# Designing an antibody Fv against the acyl carrier protein of Streptomyces sioyaensis

Target (residues unprefixed): MKRDEALDMVKESLAEIVPDADFTALGPDDTFRDALEIDSLDFLSFIEILGRRTGFRIEDEDAPYLTTLADSADFLVARTAVTRRTDDPVLESADRLARHPEDADPGRAEPGPRTA

Starting Fv (heavy chain H:, light chain L:, each numbered sequentially): VH: DVQLQESGPSLVKPSQTLSLTCSVTGDSITKQDWSWIRKFPGNRLEYMGFVDAGGGTAYNPSLKSRISITRDTSKNQYYLDLNSVTTEDTATYYCANGNGRYWGQGTLVTVSA VL: DIVLTQSPATLSVTPGNSVSLSCRASQSVRIGLHWYQQKSHESPRLLIKYAVVLDSGIPSRFSGSGSGTDFTLSINSVETEDFGMYFCQQRFRIIPTFGGGTKLEIK

All structures and binding effects here were computed, and experiments might show something different.

## 1. H:Y102N and L:R93K

Together, H:Y102N and L:R93K seemed not to matter for predicted binding. In CDR-H3, H:Y102 had only grazed D29, and asparagine found no lasting partner. In CDR-L3, L:R93 had formed a salt bridge with D105 and rested against G107, and lysine kept neither contact as the pose shifted. These interactions were apparently dispensable. The starting design remained the template, the best design so far and the basis for the next variant.

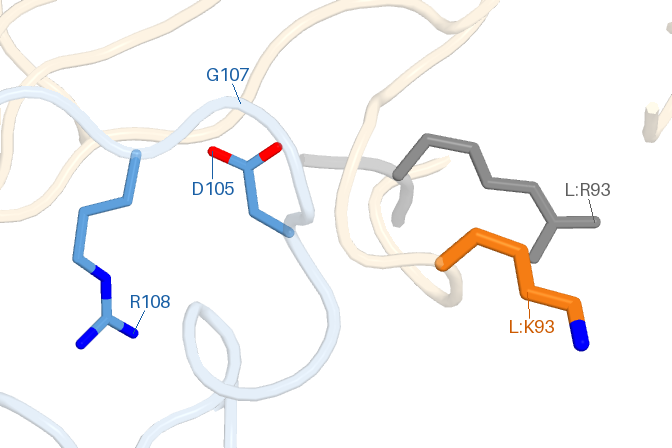
L:R93K beside target D105, G107 and R108, with the old side chain gray, the new one orange and target residues blue. These views use one predicted model apiece and draw its polar contacts as dashes; the text counts only contacts that most of the models share.

## 2. H:K31R

H:K31R left predicted binding essentially as it was. This CDR-H1 lysine had lain against D30 and hydrogen-bonded to T31. Arginine kept the backbone-to-backbone bond with T31, added a salt bridge to D30 and reached the backbone of A25. However, the pose moved and H:R101 lost its salt bridge to D29, so gains and losses may have cancelled. The template kept lysine.

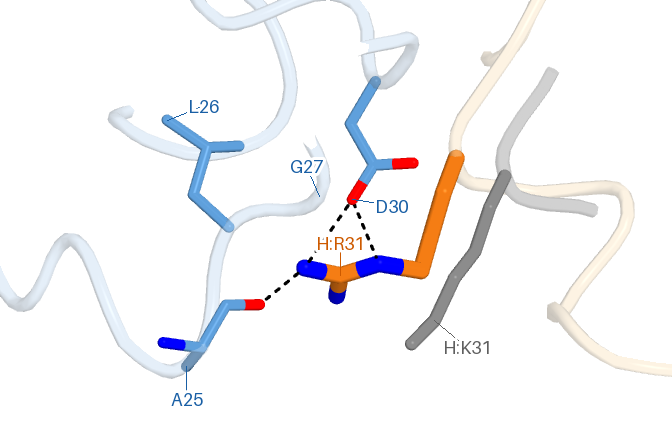
H:K31R with target A25, L26, G27 and D30.

## 3. H:N99H and L:R30H

The predicted effect of H:N99H with L:R30H was a decrease in binding. H:N99 in CDR-H3 had hydrogen-bonded to D29, while L:R30 in CDR-L1 had formed salt bridges with E59 and D62. The variant could not be placed reliably, so its new contacts were unknown. A short, mostly neutral histidine would be a poor substitute for arginine beside those carboxylates, but either change could have been responsible. Neither was kept.

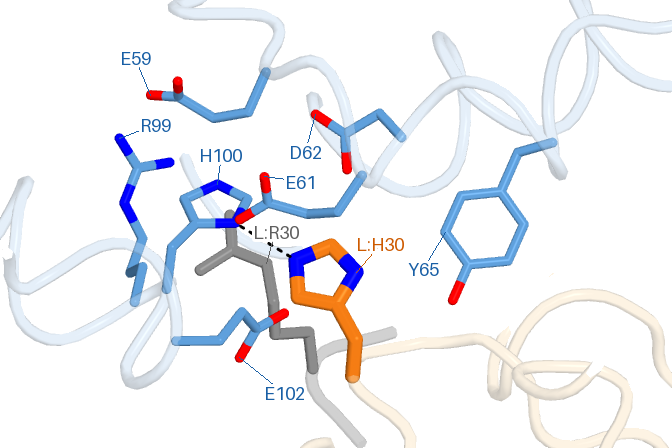
L:R30H with target residues including E59, E61, D62 and Y65.

## 4. H:Q32L, H:D33N and H:D52G

With H:Q32L, H:D33N and H:D52G, the binder ended up binding far worse in the prediction. In CDR-H1, H:Q32 had rested against D29 and H:D33 had brushed T31 and R114, while H:D52 in CDR-H2 had met P113. No dependable pose emerged. Leucine beside an aspartate, the loss of two charges and a more flexible loop were all possible causes. The template stood.

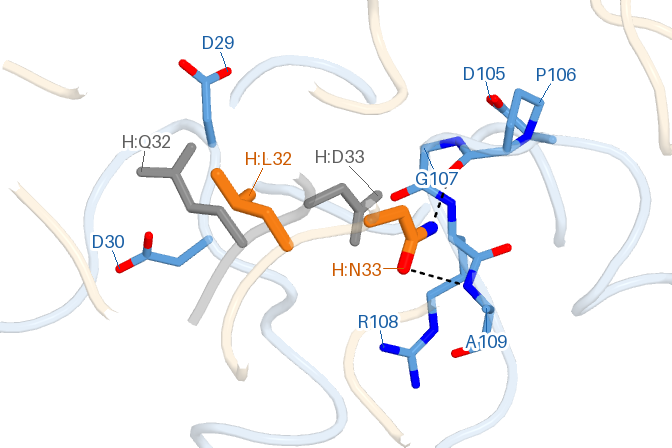
H:D33N and H:Q32L with target D29, D30 and D105 through A109.

## 5. L:P96S

Once L:P96S was introduced, the modelled interaction persisted at about the same strength. This CDR-L3 proline had no regular partner, and serine only skimmed T115 and A116 at the target's C-terminus. Elsewhere, L:R30 gained contact with E61 and H:R101 again lost its bridge to D29, which suggested that this bridge was not essential. Proline was retained.

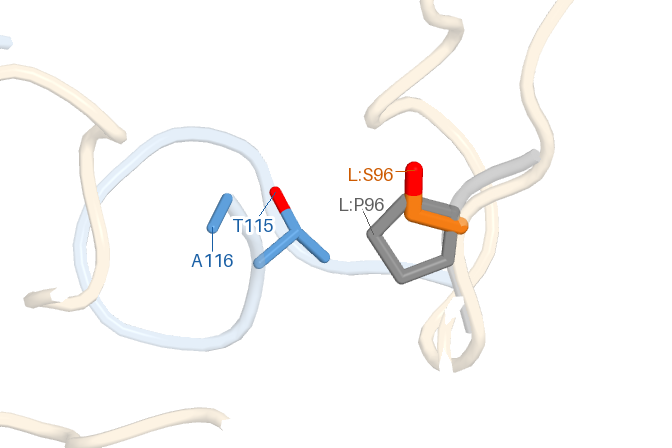
L:P96S near target T115 and A116.

## 6. L:R30Q and L:F92Y

Predicted affinity after L:R30Q and L:F92Y stood below that of the template. Glutamine removed the charge that had paired with E59 and D62. Tyrosine added a hydroxyl to a CDR-L3 ring that had made only glancing contact with Y65 and D105. The pose was too uncertain to interpret. Two variants lacking the charge at L:30 had now fared worse, though each carried a second change. Both changes were dropped.

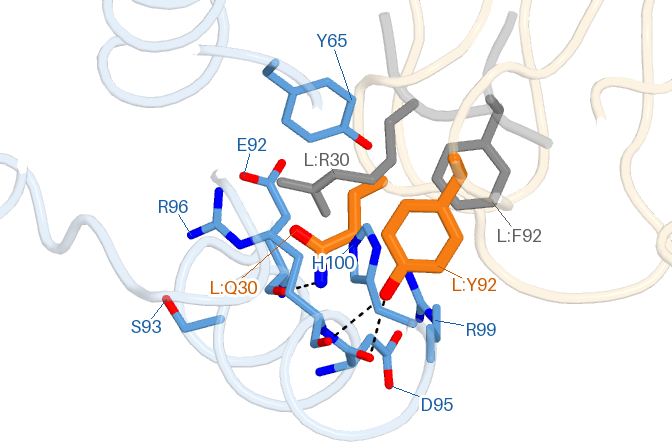
L:R30Q and L:F92Y with target residues including Y65, R96, R99 and H100.

## 7. L:F92L

L:F92L seemed to help predicted binding greatly. Where phenylalanine had merely brushed Y65 and D105, leucine settled against Y65, and the pose adjusted. The smaller, branched side chain probably fitted against the tyrosine ring in a way that a rigid phenyl group could not. As the only change, it could take the credit, and this variant became the template.

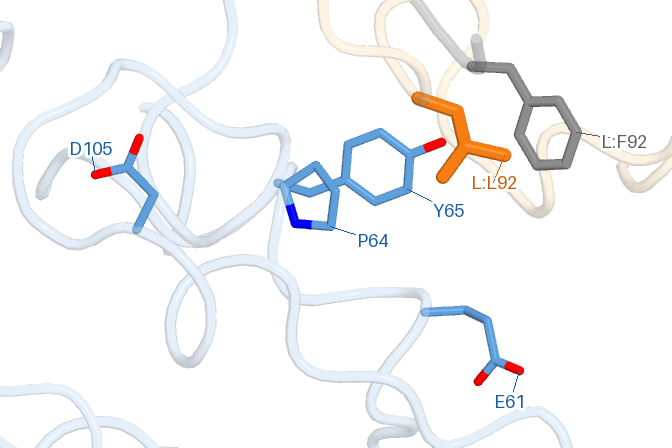
L:F92L with target E61, P64, Y65 and D105.

## 8. H:S35N, H:G56A and L:V53S

H:S35N, H:G56A and L:V53S together sharply weakened predicted binding. Neither heavy-chain position held a steady contact before or after. In CDR-L2, L:V53 had sat against D74, V77 and A78 on a target helix, and serine hardly reached them. The pose shifted, and L:Y50 lost its hydrogen bond to D71. Lost nonpolar contact was the most visible explanation, although the heavy-chain changes could have acted indirectly. None was carried forward.

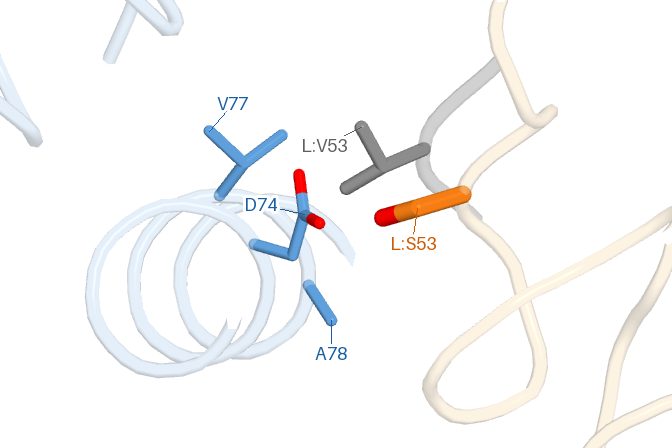
L:V53S with target D74, V77 and A78.

## 9. L:Y50N, L:R91P and L:L92I

For L:Y50N, L:R91P and L:L92I, the computed result was a large decrease in binding. L:Y50 in CDR-L2 had spanned Y65, D71, D74 and F75 and hydrogen-bonded to D71, whereas asparagine touched only A78. In CDR-L3, L:P91 exchanged the arginine's light contacts for a backbone bond with R114, and L:I92 met P64 and P113 as well as Y65.

In the altered pose, H:D33 gained a salt bridge to R114, but L:V29 lost its backbone hydrogen bond to Y65. New contacts with the target's tail apparently could not repay the losses around Y65 and the helix. The template was unchanged.

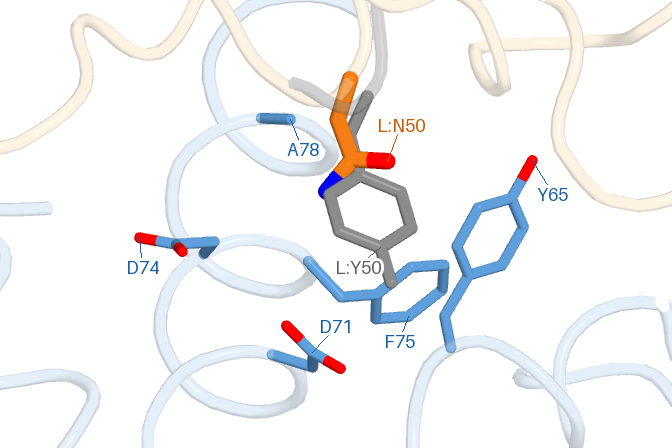
L:Y50N with target Y65, D71, D74, F75 and A78.

## 10. H:A53P and L:I31L

With H:A53P and L:I31L, the binder came out binding better in the prediction. In CDR-H2, proline kept alanine's contact with D34 and added T31. In CDR-L1, leucine kept isoleucine's contacts with F75, A78 and R79 and extended to V82. The pose shifted, and both side chains covered more of the target, so either could have contributed. The pair went into the template.

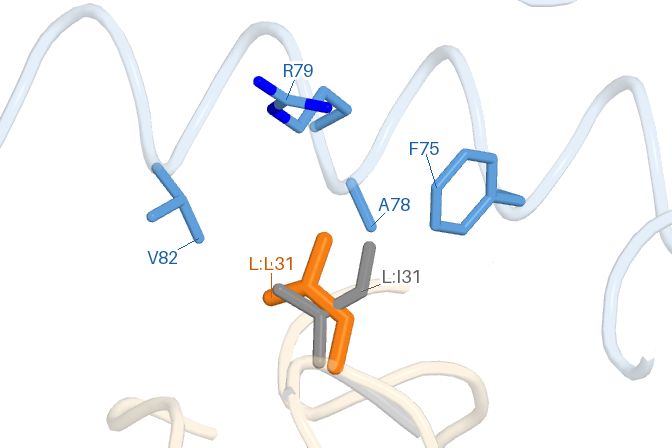
L:I31L with target F75, A78, R79 and V82.

## 11. L:L31I and L:G32P

Once L:L31I and L:G32P were introduced, the modelled interaction weakened greatly. Isoleucine held only R79, losing F75, A78 and V82, while proline pressed against Y65, which glycine had just skimmed. The binder moved and L:Y50 gained A78, but the hydrogen bonds from L:V29 to Y65 and from L:Y50 to D71 were lost, as was the contact of L:R30 with E59. Earlier templates had accommodated isoleucine, so proline distorting CDR-L1 was the likelier cause. Both changes were discarded.

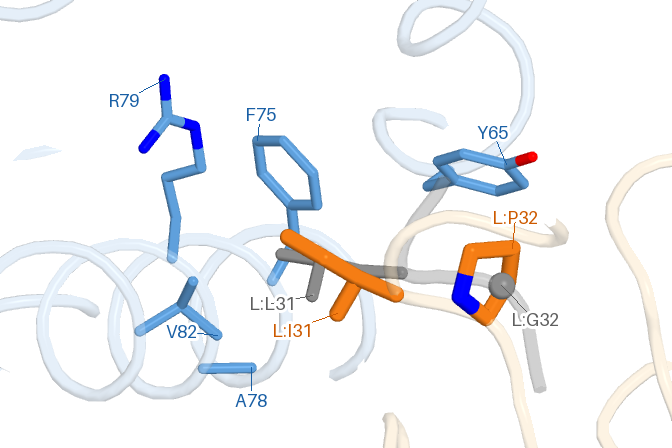
L:L31I and L:G32P with target Y65, F75, A78, R79 and V82.

## 12. H:K31N, H:N99R and L:V29L

Computed affinity after H:K31N, H:N99R and L:V29L fell below the template's. H:N31 still lay against D30 and bonded to the T31 backbone, and L:L29 preserved the backbone bond to Y65. H:R99 replaced asparagine's hydrogen bond to D29 with salt bridges to D29, D71 and D74, also touching A70 as the pose shifted. These favorable-looking contacts did not explain the decline, although burying charged groups can cost more than pairing them returns. The template stayed.

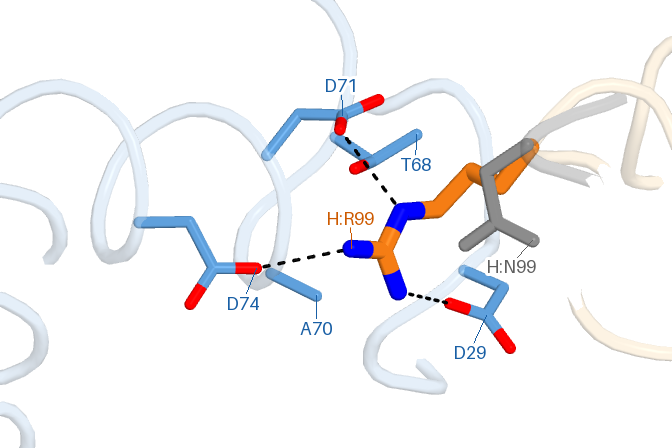
H:N99R with target D29, T68, A70, D71 and D74.

## 13. L:R30K, L:L31I and L:Y50L

L:R30K, L:L31I and L:Y50L seemed to hurt predicted binding badly. In a shifted pose, lysine still served the acidic patch, bridging to E59 and D62 and touching E61. Isoleucine kept F75 and R79 but lost A78 and V82. L:L50 met Y65, D74, F75 and A78, but lacked tyrosine's aromatic ring and its hydrogen bond to D71. That loss plausibly mattered, though it was not isolated. None of the changes was adopted.

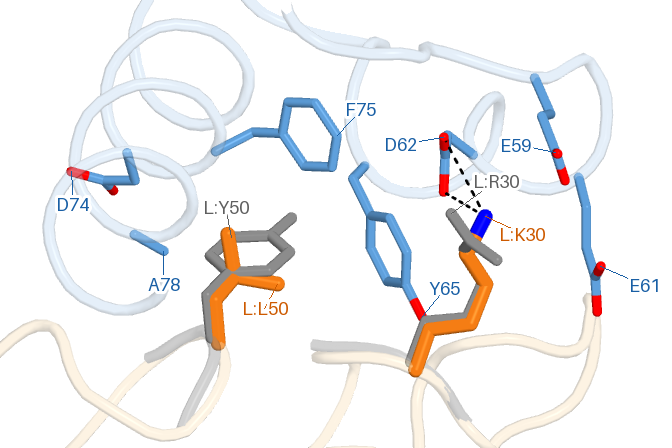
L:Y50L and L:R30K with target E59, E61, D62, Y65, D74, F75 and A78, the old binder overlaid on the new pose.

## 14. L:I94E

L:I94E weakened predicted binding. Neither residue at this CDR-L3 position touched the target consistently, so the contacts offered no explanation. An unpaired negative charge near a largely acidic surface might have been unfavorable in this setting. The template kept isoleucine.

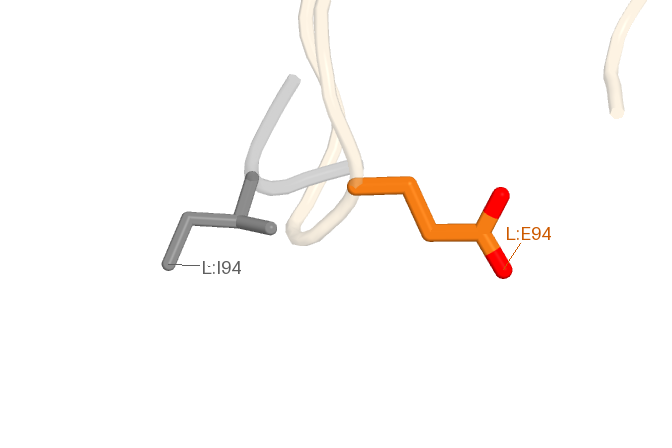
L:I94E, with no target residue close enough to be drawn.

## 15. H:P53S

The predicted effect of H:P53S was a decrease in binding. Proline had nestled against T31 and D34, and serine hydrogen-bonded to both instead. Those bonds may have gained little over bonds to water, while the ring's close fit and its restraint on CDR-H2 were lost. This single change supported proline over serine, and proline stayed.

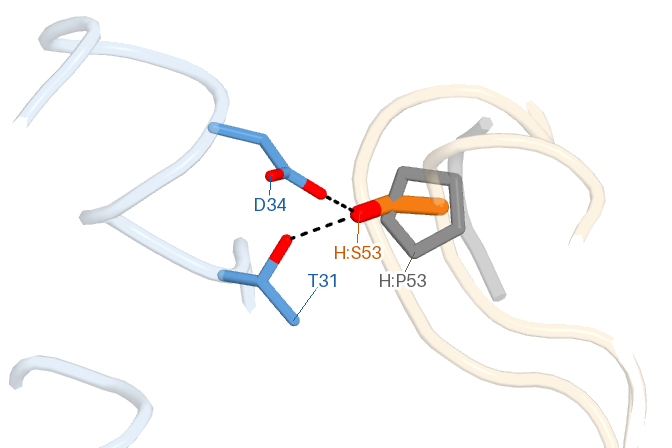
H:P53S with target T31 and D34.

## 16. H:Q32H and L:Y50N

With H:Q32H and L:Y50N, the binder was predicted to bind far worse. The changes replaced the glutamine against D29 and the tyrosine spanning Y65, D71, D74 and F75, and no trustworthy pose resulted. Every variant lacking L:Y50 had now dropped steeply, as had both lacking H:Q32, though always alongside other changes. The template kept both residues.

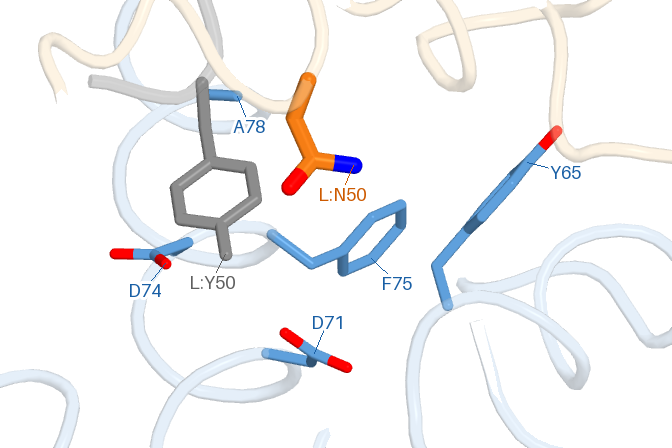
L:Y50N with target Y65, D71, D74, F75 and A78.

## 17. H:G100L, L:L31I and L:I94E

Once H:G100L, L:L31I and L:I94E were introduced, the modelled interaction strengthened. Like glycine, H:L100 in CDR-H3 had no steady target contact. L:I31 held F75, A78 and R79 but gave up V82. L:E94 now lay against R108, a partner that neither isoleucine nor the lone glutamate change had found. As the pose shifted, L:L92 gained P64, while H:P53 lost T31 and L:V53 lost D74.

H:L100 may have reshaped its loop and helped reposition the binder, but no variant tested it alone. All three changes were carried forward.

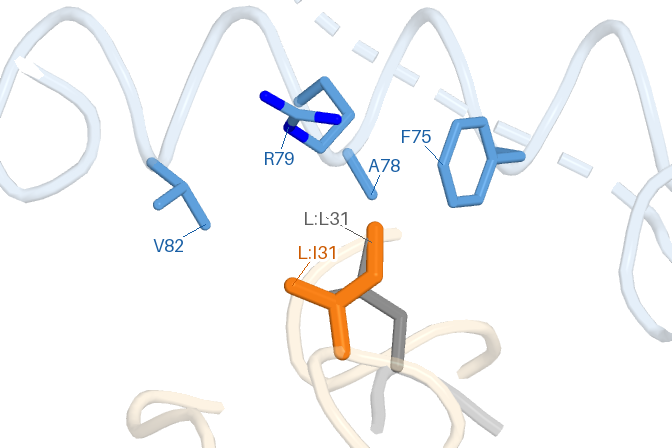
L:L31I with target F75, A78, R79 and V82.

## The best design

Variant 17 was the best overall, with a confidently modelled interface and far better predicted binding than the start. It differed by H:A53P, H:G100L, L:F92L and L:I94E, since L:31 had returned to isoleucine.

Final sequence: VH: DVQLQESGPSLVKPSQTLSLTCSVTGDSITKQDWSWIRKFPGNRLEYMGFVDPGGGTAYNPSLKSRISITRDTSKNQYYLDLNSVTTEDTATYYCANGNLRYWGQGTLVTVSA VL: DIVLTQSPATLSVTPGNSVSLSCRASQSVRIGLHWYQQKSHESPRLLIKYAVVLDSGIPSRFSGSGSGTDFTLSINSVETEDFGMYFCQQRLREIPTFGGGTKLEIK

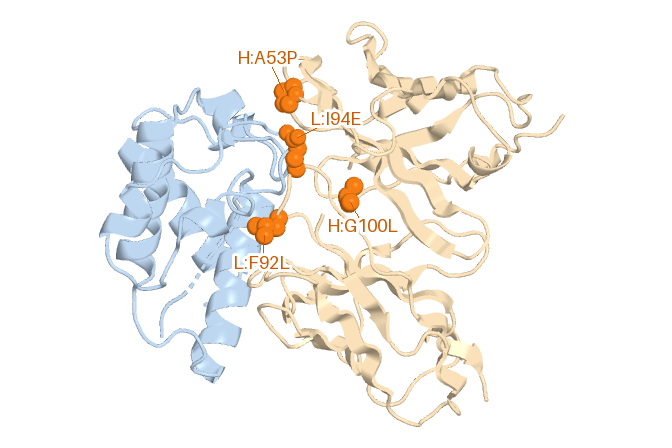
The whole final complex, with the target pale blue, the binder pale orange and side chains that differ from the start as orange spheres.

## What this target wants

The predictions favored a close light-chain fit around Y65 and the helical stretch from D71 to R79. The clearest preference was leucine at L:92, against P64 and Y65. Combined changes also pointed to tyrosine at L:50, supplying a ring and a hydrogen bond to D71, and valine at L:53, against V77 and A78. Either isoleucine or leucine suited L:31 beside F75, with glycine at L:32 and the L:V29 backbone bonded to Y65.

Around this core, the favored designs paired L:R30 with D62, L:K49 with D74 and L:R91 with D71. The heavy chain held D29 through D34 using H:K31, H:Q32, H:N99 and proline at H:53. H:L100 and L:E94 were favored only in combination, and the glutamate alone was unfavorable.

The predictions argued against neutralizing L:R30, replacing L:Y50 or H:Q32, putting proline at L:32, or using serine at H:53 or L:53, though of these only H:53 was tested alone. Extra salt bridges and hydrogen bonds did not reliably improve predicted binding, and the clearest gain came from a better-fitting nonpolar side chain.